Scientist: The target is molybdenum cofactor cytidylyltransferase from Colwelliaceae.

Target sequence: MAIYQQEELAIIVLAAGQSARLGQMKQLVTINGKTLVARQLEQALSLTSAVYCVLGFQAQQVQAQIDHLPIQTIINSQWSSGMASSIAKGVAALAPNSAAVMLVLVDQWQLTSADLLAQARYWQQCPSTIIVAQDINASTDQQSIGPPVIFPRQYFAQLQQLQGHQGAKRLLKKYQNRLLKVPLAHAFIDLDTPEQLNELHKIIGNSTAL

Starting minibinder: MKTLQELIEEALREMKESGKPPADVAHEVRVQFFRLASEAGRTTKEDYAELNRLLQEAMKKVFGDEYEKIKKKNGLR

The two are predicted to dock like this:
Amino acid sequence: MAIYQQEELAIIVLAAGQSARLGQMKQLVTINGKTLVARQLEQALSLTSAVYCVLGFQAQQVQAQIDHLPIQTIINSQWSSGMASSIAKGVAALAPNSAAVMLVLVDQWQLTSADLLAQARYWQQCPSTIIVAQDINASTDQQSIGPPVIFPRQYFAQLQQLQGHQGAKRLLKKYQNRLLKVPLAHAFIDLDTPEQLNELHKIIGNSTAL
Amino acid sequence: MKTLQELIEEALREMKESGKPPADVAHEVRVQFFRLASEAGRTTKEDYAELNRLLQEAMKKVFGDEYEKIKKKNGLR
Repeated sequence: MAIYQQEELAIIVLAAGQSARLGQMKQLVTINGKTLVARQLEQALSLTSAVYCVLGFQAQQVQAQIDHLPIQTIINSQWSSGMASSIAKGVAALAPNSAAVMLVLVDQWQLTSADLLAQARYWQQCPSTIIVAQDINASTDQQSIGPPVIFPRQYFAQLQQLQGHQGAKRLLKKYQNRLLKVPLAHAFIDLDTPEQLNELHKIIGNSTAL
Repeated sequence: MKTLQELIEEALREMKESGKPPADVAHEVRVQFFRLASEAGRTTKEDYAELNRLLQEAMKKVFGDEYEKIKKKNGLR
């Protein structure tokens, strides 16, 4: 059951980046015959009908892999200026009645629909609060936070003012004493390097494609 | 027994009664049936392409000229 239609939670999948360190397009890496971009969008669609995908580098090639999905595609020609421009473009495209937006990265390939739903349920309980994923497995005193992150509507204007490569990190630091942090280690496994791609292939190969 | 297209038509007619714009109705119903296909394990690109075809046929039947105008004006498939 889609329990968030009254609250109008939108989800933006950020898929605009060039994967320079990986040497191939992470959006198009496949798991069991599906690209990462399609997988993440299908998971988002299980939560809300308000699903957006921000494309940039090689947008036409990526778009061909998701044309079949009932999502809104946003082309960010300024993708090379950093993640903040993609967030700003996505938030600017949200429907006027959106109460909040969840930001998810395309390369968070270990996230499940249940993980996203848990984040959304925390937001539903605390609708004016920023909900962030937290990596409590860090080996230092510092803890890492990041996507999936939910920003209530009151933050949309500030999201649209972001600049640079840090994504929403500046806003998370600004409001660090008002965040609800949700432990979610799977959110902090990404795909940026050939070594990480090899690890993904090992995991999928050991599981045998289903 | 109702066909999948007939079920989609019924969903479109029911949601049309809400008074929402036809494009919004079509989108919401499309998402409903994508979720149902996903729950049934029908998740290949070919499965979704067939579902999209059935959805478009149902939308044409339910919205008639109104759907064709929206499709033509916006260049949608």

Colleague: All structures and binding effects here are computed predictions, not laboratory measurements.

Scientist: The first round changes R to F at binder position 35, in helix 2. What happens?

Colleague: The arginine hydrogen-bonds to the backbone of target L45 and T48. Replacing it is predicted to diminish binding sharply, leaving no reliable pose, probably because phenylalanine cannot donate those bonds.

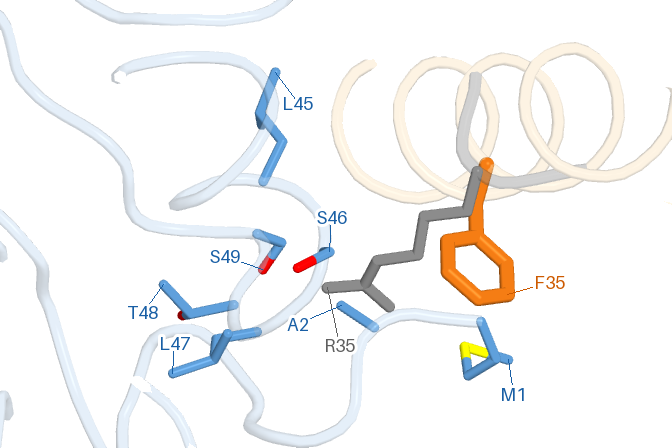
R to F at position 35 near target L45 and T48, with the old side chain gray, the new one orange and target residues blue. Throughout, dashed lines are the polar contacts of just the one model drawn; a bond that most other predictions lack is treated as absent in the text.

Scientist: What about K to R at position 45 with Y to R at position 48, in helix 3?

Colleague: Both original residues rest against target H68, and the tyrosine also meets target E42. The modelled interaction gets much weaker. No dependable pose emerges, and either change could be responsible.

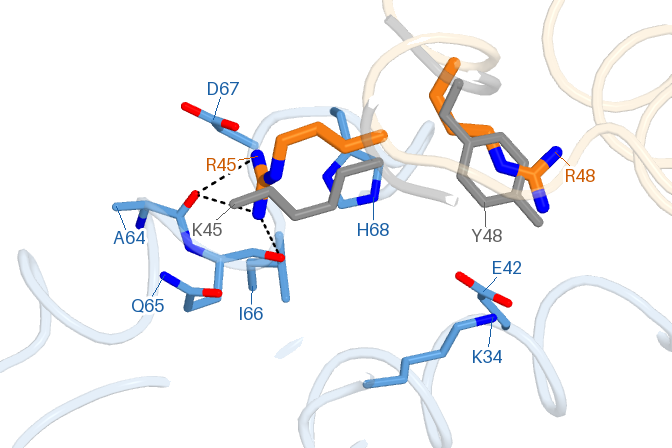
K to R at position 45 and Y to R at position 48, near target E42 and H68.

Scientist: And F to Q at position 34, in helix 2?

Colleague: The ring lies against target L69 and P70. Predicted binding falls steeply, and the binder's placement becomes uncertain. A polar amide likely suits this hydrophobic patch poorly.

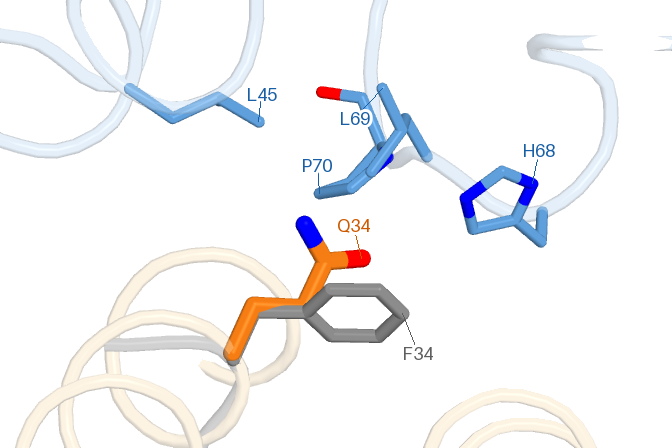
F to Q at position 34, overlaid on the earlier pose beside target L69 and P70.

Scientist: Suppose F to S at position 34 comes with Y to N at position 48?

Colleague: The phenylalanine covers target L69 and P70, the tyrosine target E42 and H68. The pair is predicted to diminish binding greatly, with no credible pose. Two small polar residues plausibly give up too much packing.

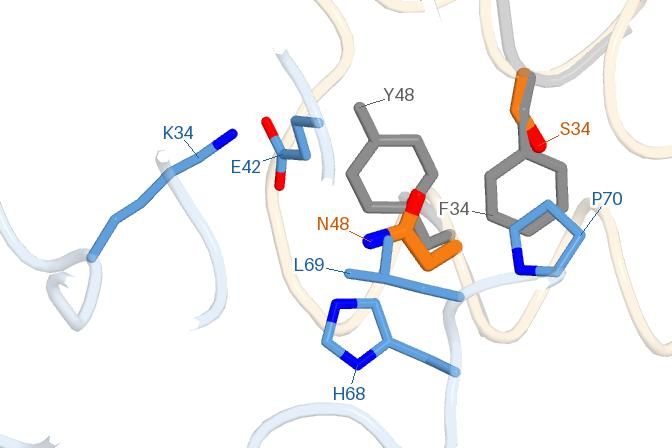
F to S at position 34 and Y to N at position 48, overlaid on the earlier pose near target H68, L69 and P70.

Scientist: How does E to K at position 28 fare?

Colleague: This helix 2 glutamate hydrogen-bonds to target S49. The change is predicted to boost binding, giving the best design so far. Lysine forms a salt bridge with target E7, so complementary charge probably helps.

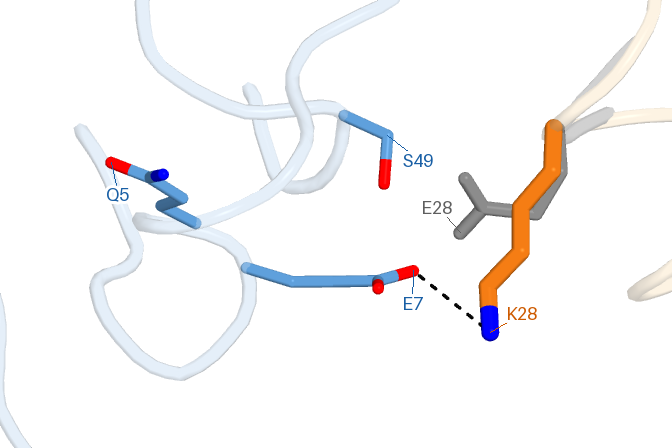
E to K at position 28, near target E7 and S49.

Scientist: Building on that, what of Q to R at position 32 with A to K at position 49?

Colleague: These sit in helices 2 and 3, neither in steady contact with the target. The modelled interaction gets stronger, and both carry forward. Binder R32 still has no stable partner and K49 only grazes target H68, while binder R77 gains a salt bridge to target D67. The contacts leave the cause unclear.

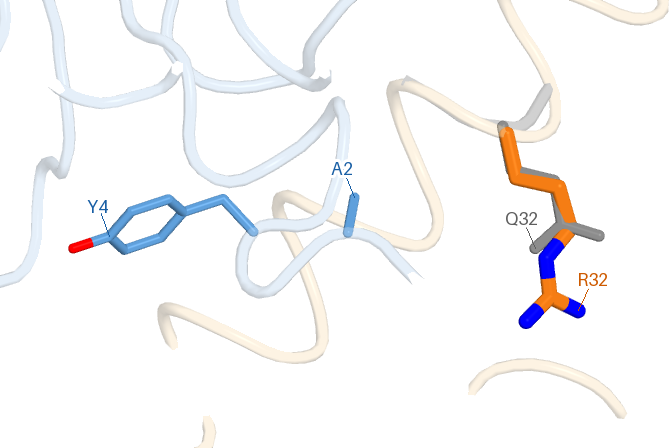
Q to R at position 32, near target A2 and Y4.

Scientist: Next is R to W at position 30 with R to K at position 77.

Colleague: Binder R30, in helix 2, hydrogen-bonds to the backbone of target H68 and L69 and touches P70. Binder R77, at the chain's end, pairs with target D67. Predicted binding drops heavily. Tryptophan lies against target L69 and P70 without those bonds, lysine has no steady contact, the pose shifts, and binder N52 loses its bond to target H68. The lost backbone bonds may be the cause.

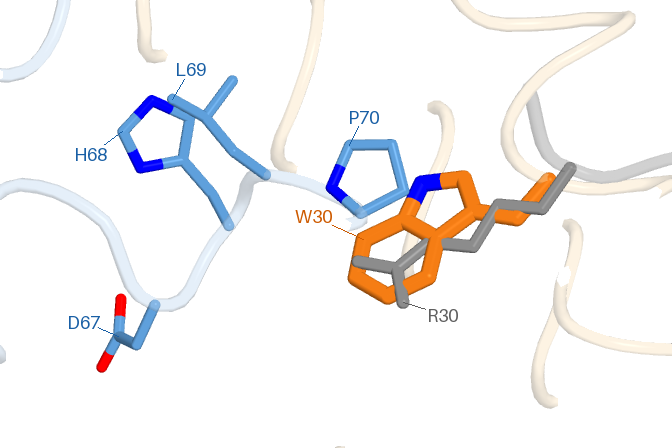
R to W at position 30, near target H68, L69 and P70.

Scientist: What does F to R at position 34 do?

Colleague: In the best design so far, the ring contacts target E42, L45, L69 and P70. The modelled interaction gets far weaker, with no trustworthy pose. Burying a charge among leucines and proline is probably costly, even with a glutamate nearby.

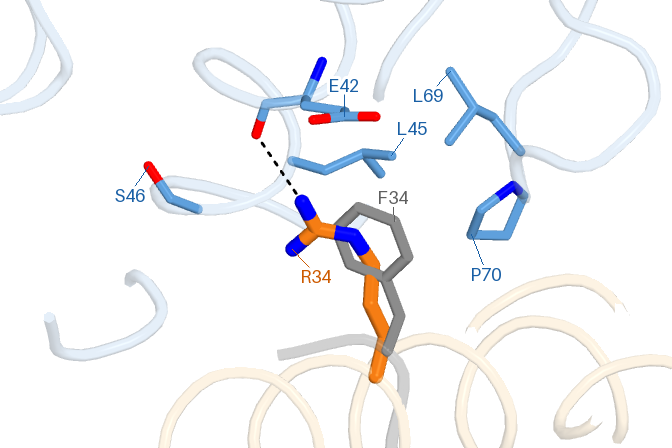
F to R at position 34, near target E42, L45, L69 and P70.

Scientist: And R to L at position 30 with Y to W at position 48?

Colleague: The arginine bonds to the backbone of target H68 and L69, and the tyrosine leans on those same residues. This round is predicted to diminish binding severely, leaving the pose unresolved. Leucine cannot supply the bonds and tryptophan may crowd the site, but their effects are inseparable here.

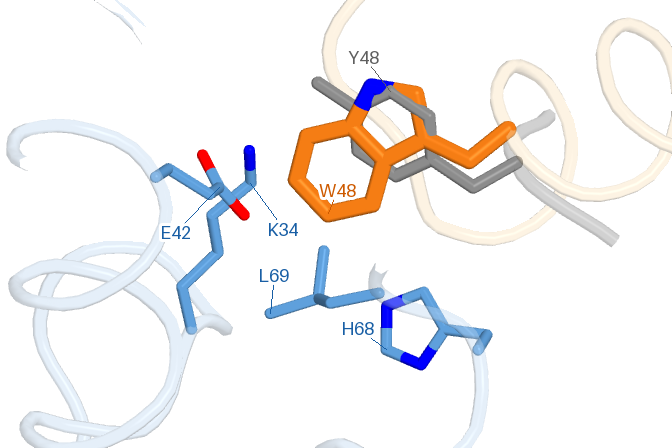
Y to W at position 48, near target H68 and L69.

Scientist: How about F to K at position 34 with K to T at position 45?

Colleague: Binder F34 covers the hydrophobic patch, while binder K45 touches target H68 and bonds to the backbone of target A64. Computed binding is much weaker, without a reliable pose. Charge on the patch is again a plausible cause, though the shorter threonine may contribute.

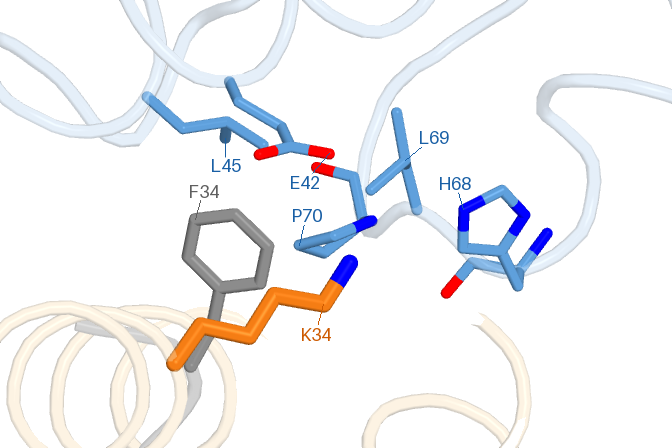
F to K at position 34, overlaid on the earlier pose near target L45, L69 and P70.

Scientist: What follows from R to K at position 35?

Colleague: The arginine now has a salt bridge to target E7 besides its backbone bonds to target L45 and T48. The modelled interaction weakens greatly. Lysine merely rests against target S46, suggesting that charge alone cannot replace arginine's reach and multiple hydrogen-bond donors.

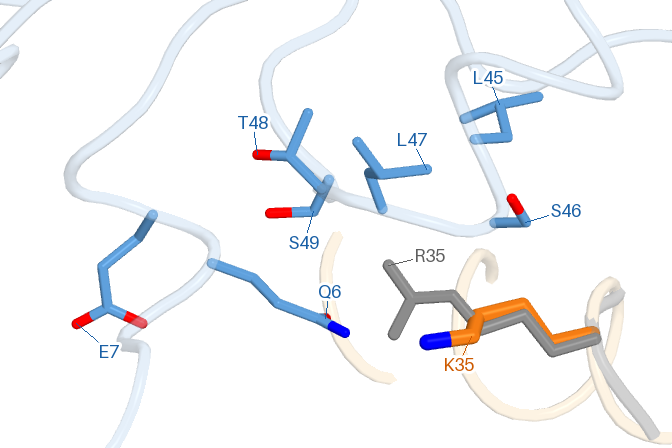
R to K at position 35, near target E7, L45, S46 and T48.

Scientist: And V to Y at position 31?

Colleague: This helix 2 valine nestles among target L45, S49 and P70. A large loss of binding is predicted, and no convincing pose remains. Tyrosine is probably too bulky for the space.

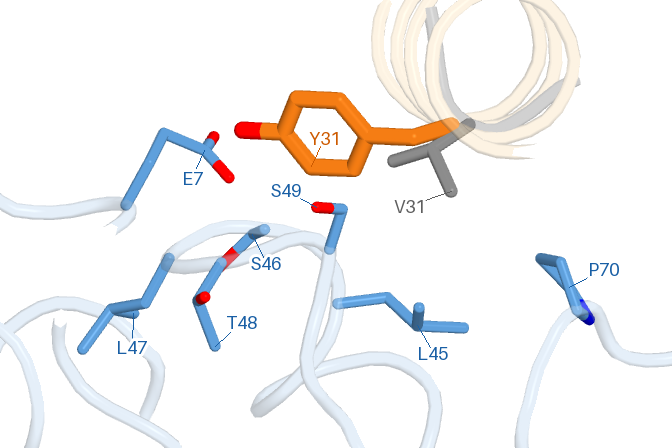
V to Y at position 31, overlaid on the earlier pose near target L45, S49 and P70.

Scientist: What about F to W at position 34 with N to T at position 52?

Colleague: The phenylalanine sits on the patch, and the helix 3 asparagine bonds to the backbone of target H68. The modelled interaction gets weaker. Tryptophan keeps the ring's partners, but threonine makes no lasting contact. Binder R30 loses both backbone bonds and binder T43 loses one bond to target K34. These losses apparently outweigh new contacts from binder H27 and K45 to target S49 and D67, respectively.

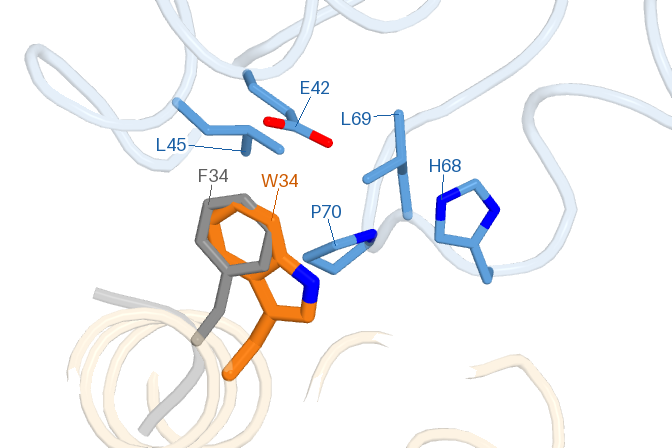
F to W at position 34, near target E42, L45, L69 and P70.

Scientist: Then K to L at position 45 with R to E at position 77?

Colleague: The lysine contacts target A64 and H68, and the arginine pairs with target D67. Together the changes are predicted to diminish binding substantially. Leucine still touches target H68 but drops the A64 bond, glutamate has no steady partner, and binder R30 loses its bond to target L69. Lost bonds or repulsion from target D67 could be responsible.

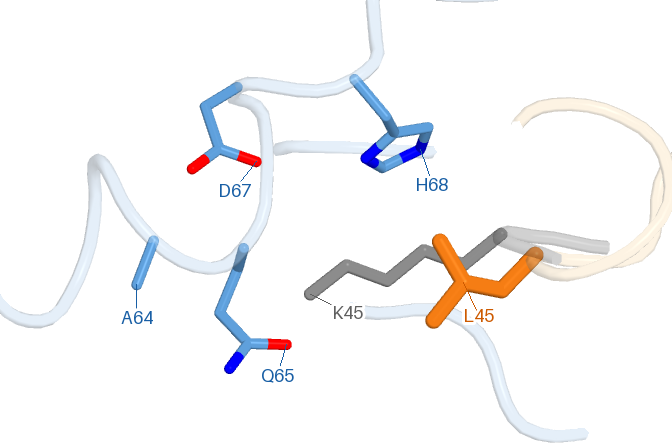
K to L at position 45, near target A64 and H68.

Scientist: What does Y to R at position 48 do alone?

Colleague: The tyrosine lies against target H68 and L69. Modelled binding becomes far weaker. Arginine keeps contact with target H68 and forms a salt bridge with E42, but approaches the target's positive K34. Binder H27, R30 and T43 each lose a contact, so repulsion may unsettle the wider interface.

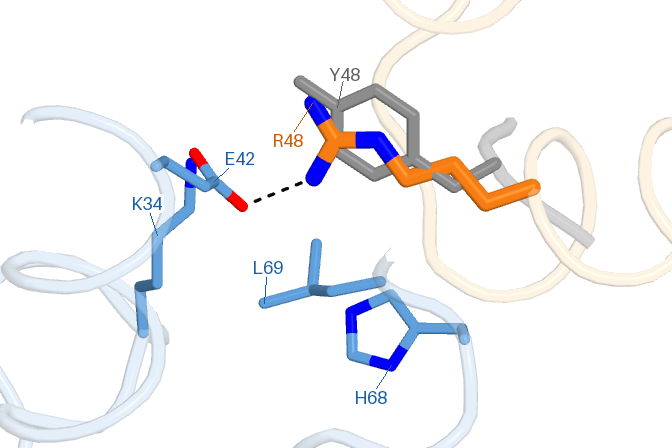
Y to R at position 48, near target K34, E42 and H68.

Scientist: And R to K at position 77 alone?

Colleague: The arginine has its salt bridge to target D67. The change is predicted to boost binding and is kept. Lysine makes no steady contact, so the contacts don't explain the gain. It does point to tryptophan at position 30 as the likely problem in the earlier pairing.

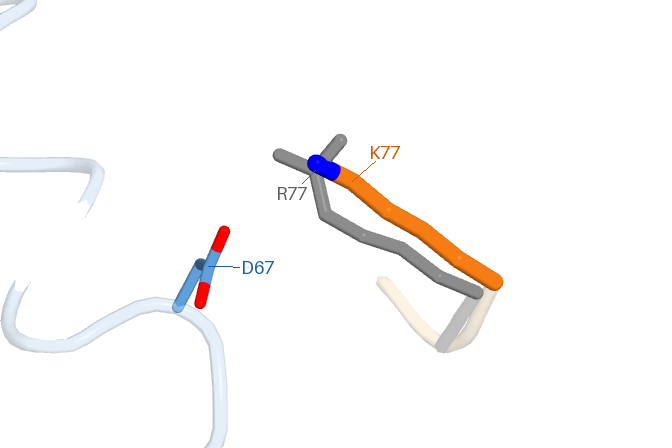
R to K at position 77, near target D67.

Scientist: What of Y to I at position 48 with M to L at position 59?

Colleague: The tyrosine now touches target E42, H68 and L69, while the helix 3 methionine has no stable target contact. The modelled interaction gets stronger, and both changes stay. Isoleucine touches only target H68, and leucine still lacks a partner. A compact, uncharged residue may suit position 48, but neither change can be credited alone.

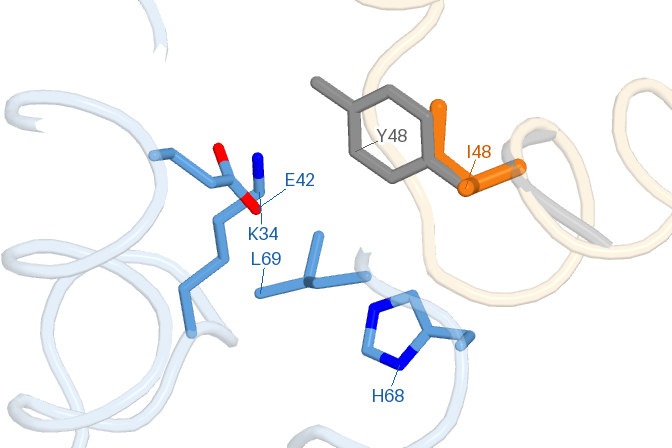
Y to I at position 48, near target E42, H68 and L69.

Scientist: Which design is best overall?

Colleague: That one, carrying K28, R32, I48, K49, L59 and K77. It is predicted to bind far better than the start, with a confidently modelled interface.

Final sequence: MKTLQELIEEALREMKESGKPPADVAHKVRVRFFRLASEAGRTTKEDIKELNRLLQEALKKVFGDEYEKIKKKNGLK

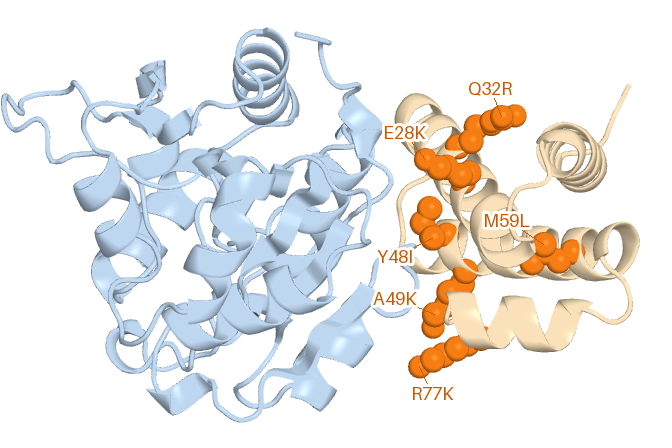
The final complex, with the target pale blue, the binder pale orange and side chains that differ from the start as orange spheres.

Scientist: So what does this target want from a binder?

Colleague: The predictions favor a hydrophobic center, with a small valine at binder position 31 and phenylalanine at 34 against target L45 and P70. Around it, they favor hydrogen bonds to the target's backbone from binder R30 and R35, joined by H27, K45 and N52. Positive side chains at binder positions 28 and 35 pair with target E7, the binder's loop residue T43 bonds to target K34, and an uncharged residue at binder position 48 rests on target H68.

They disfavor polar or charged residues at binder position 34, bulk at 31, arginine at 48, and replacing the arginine at 35 or, probably, at 30.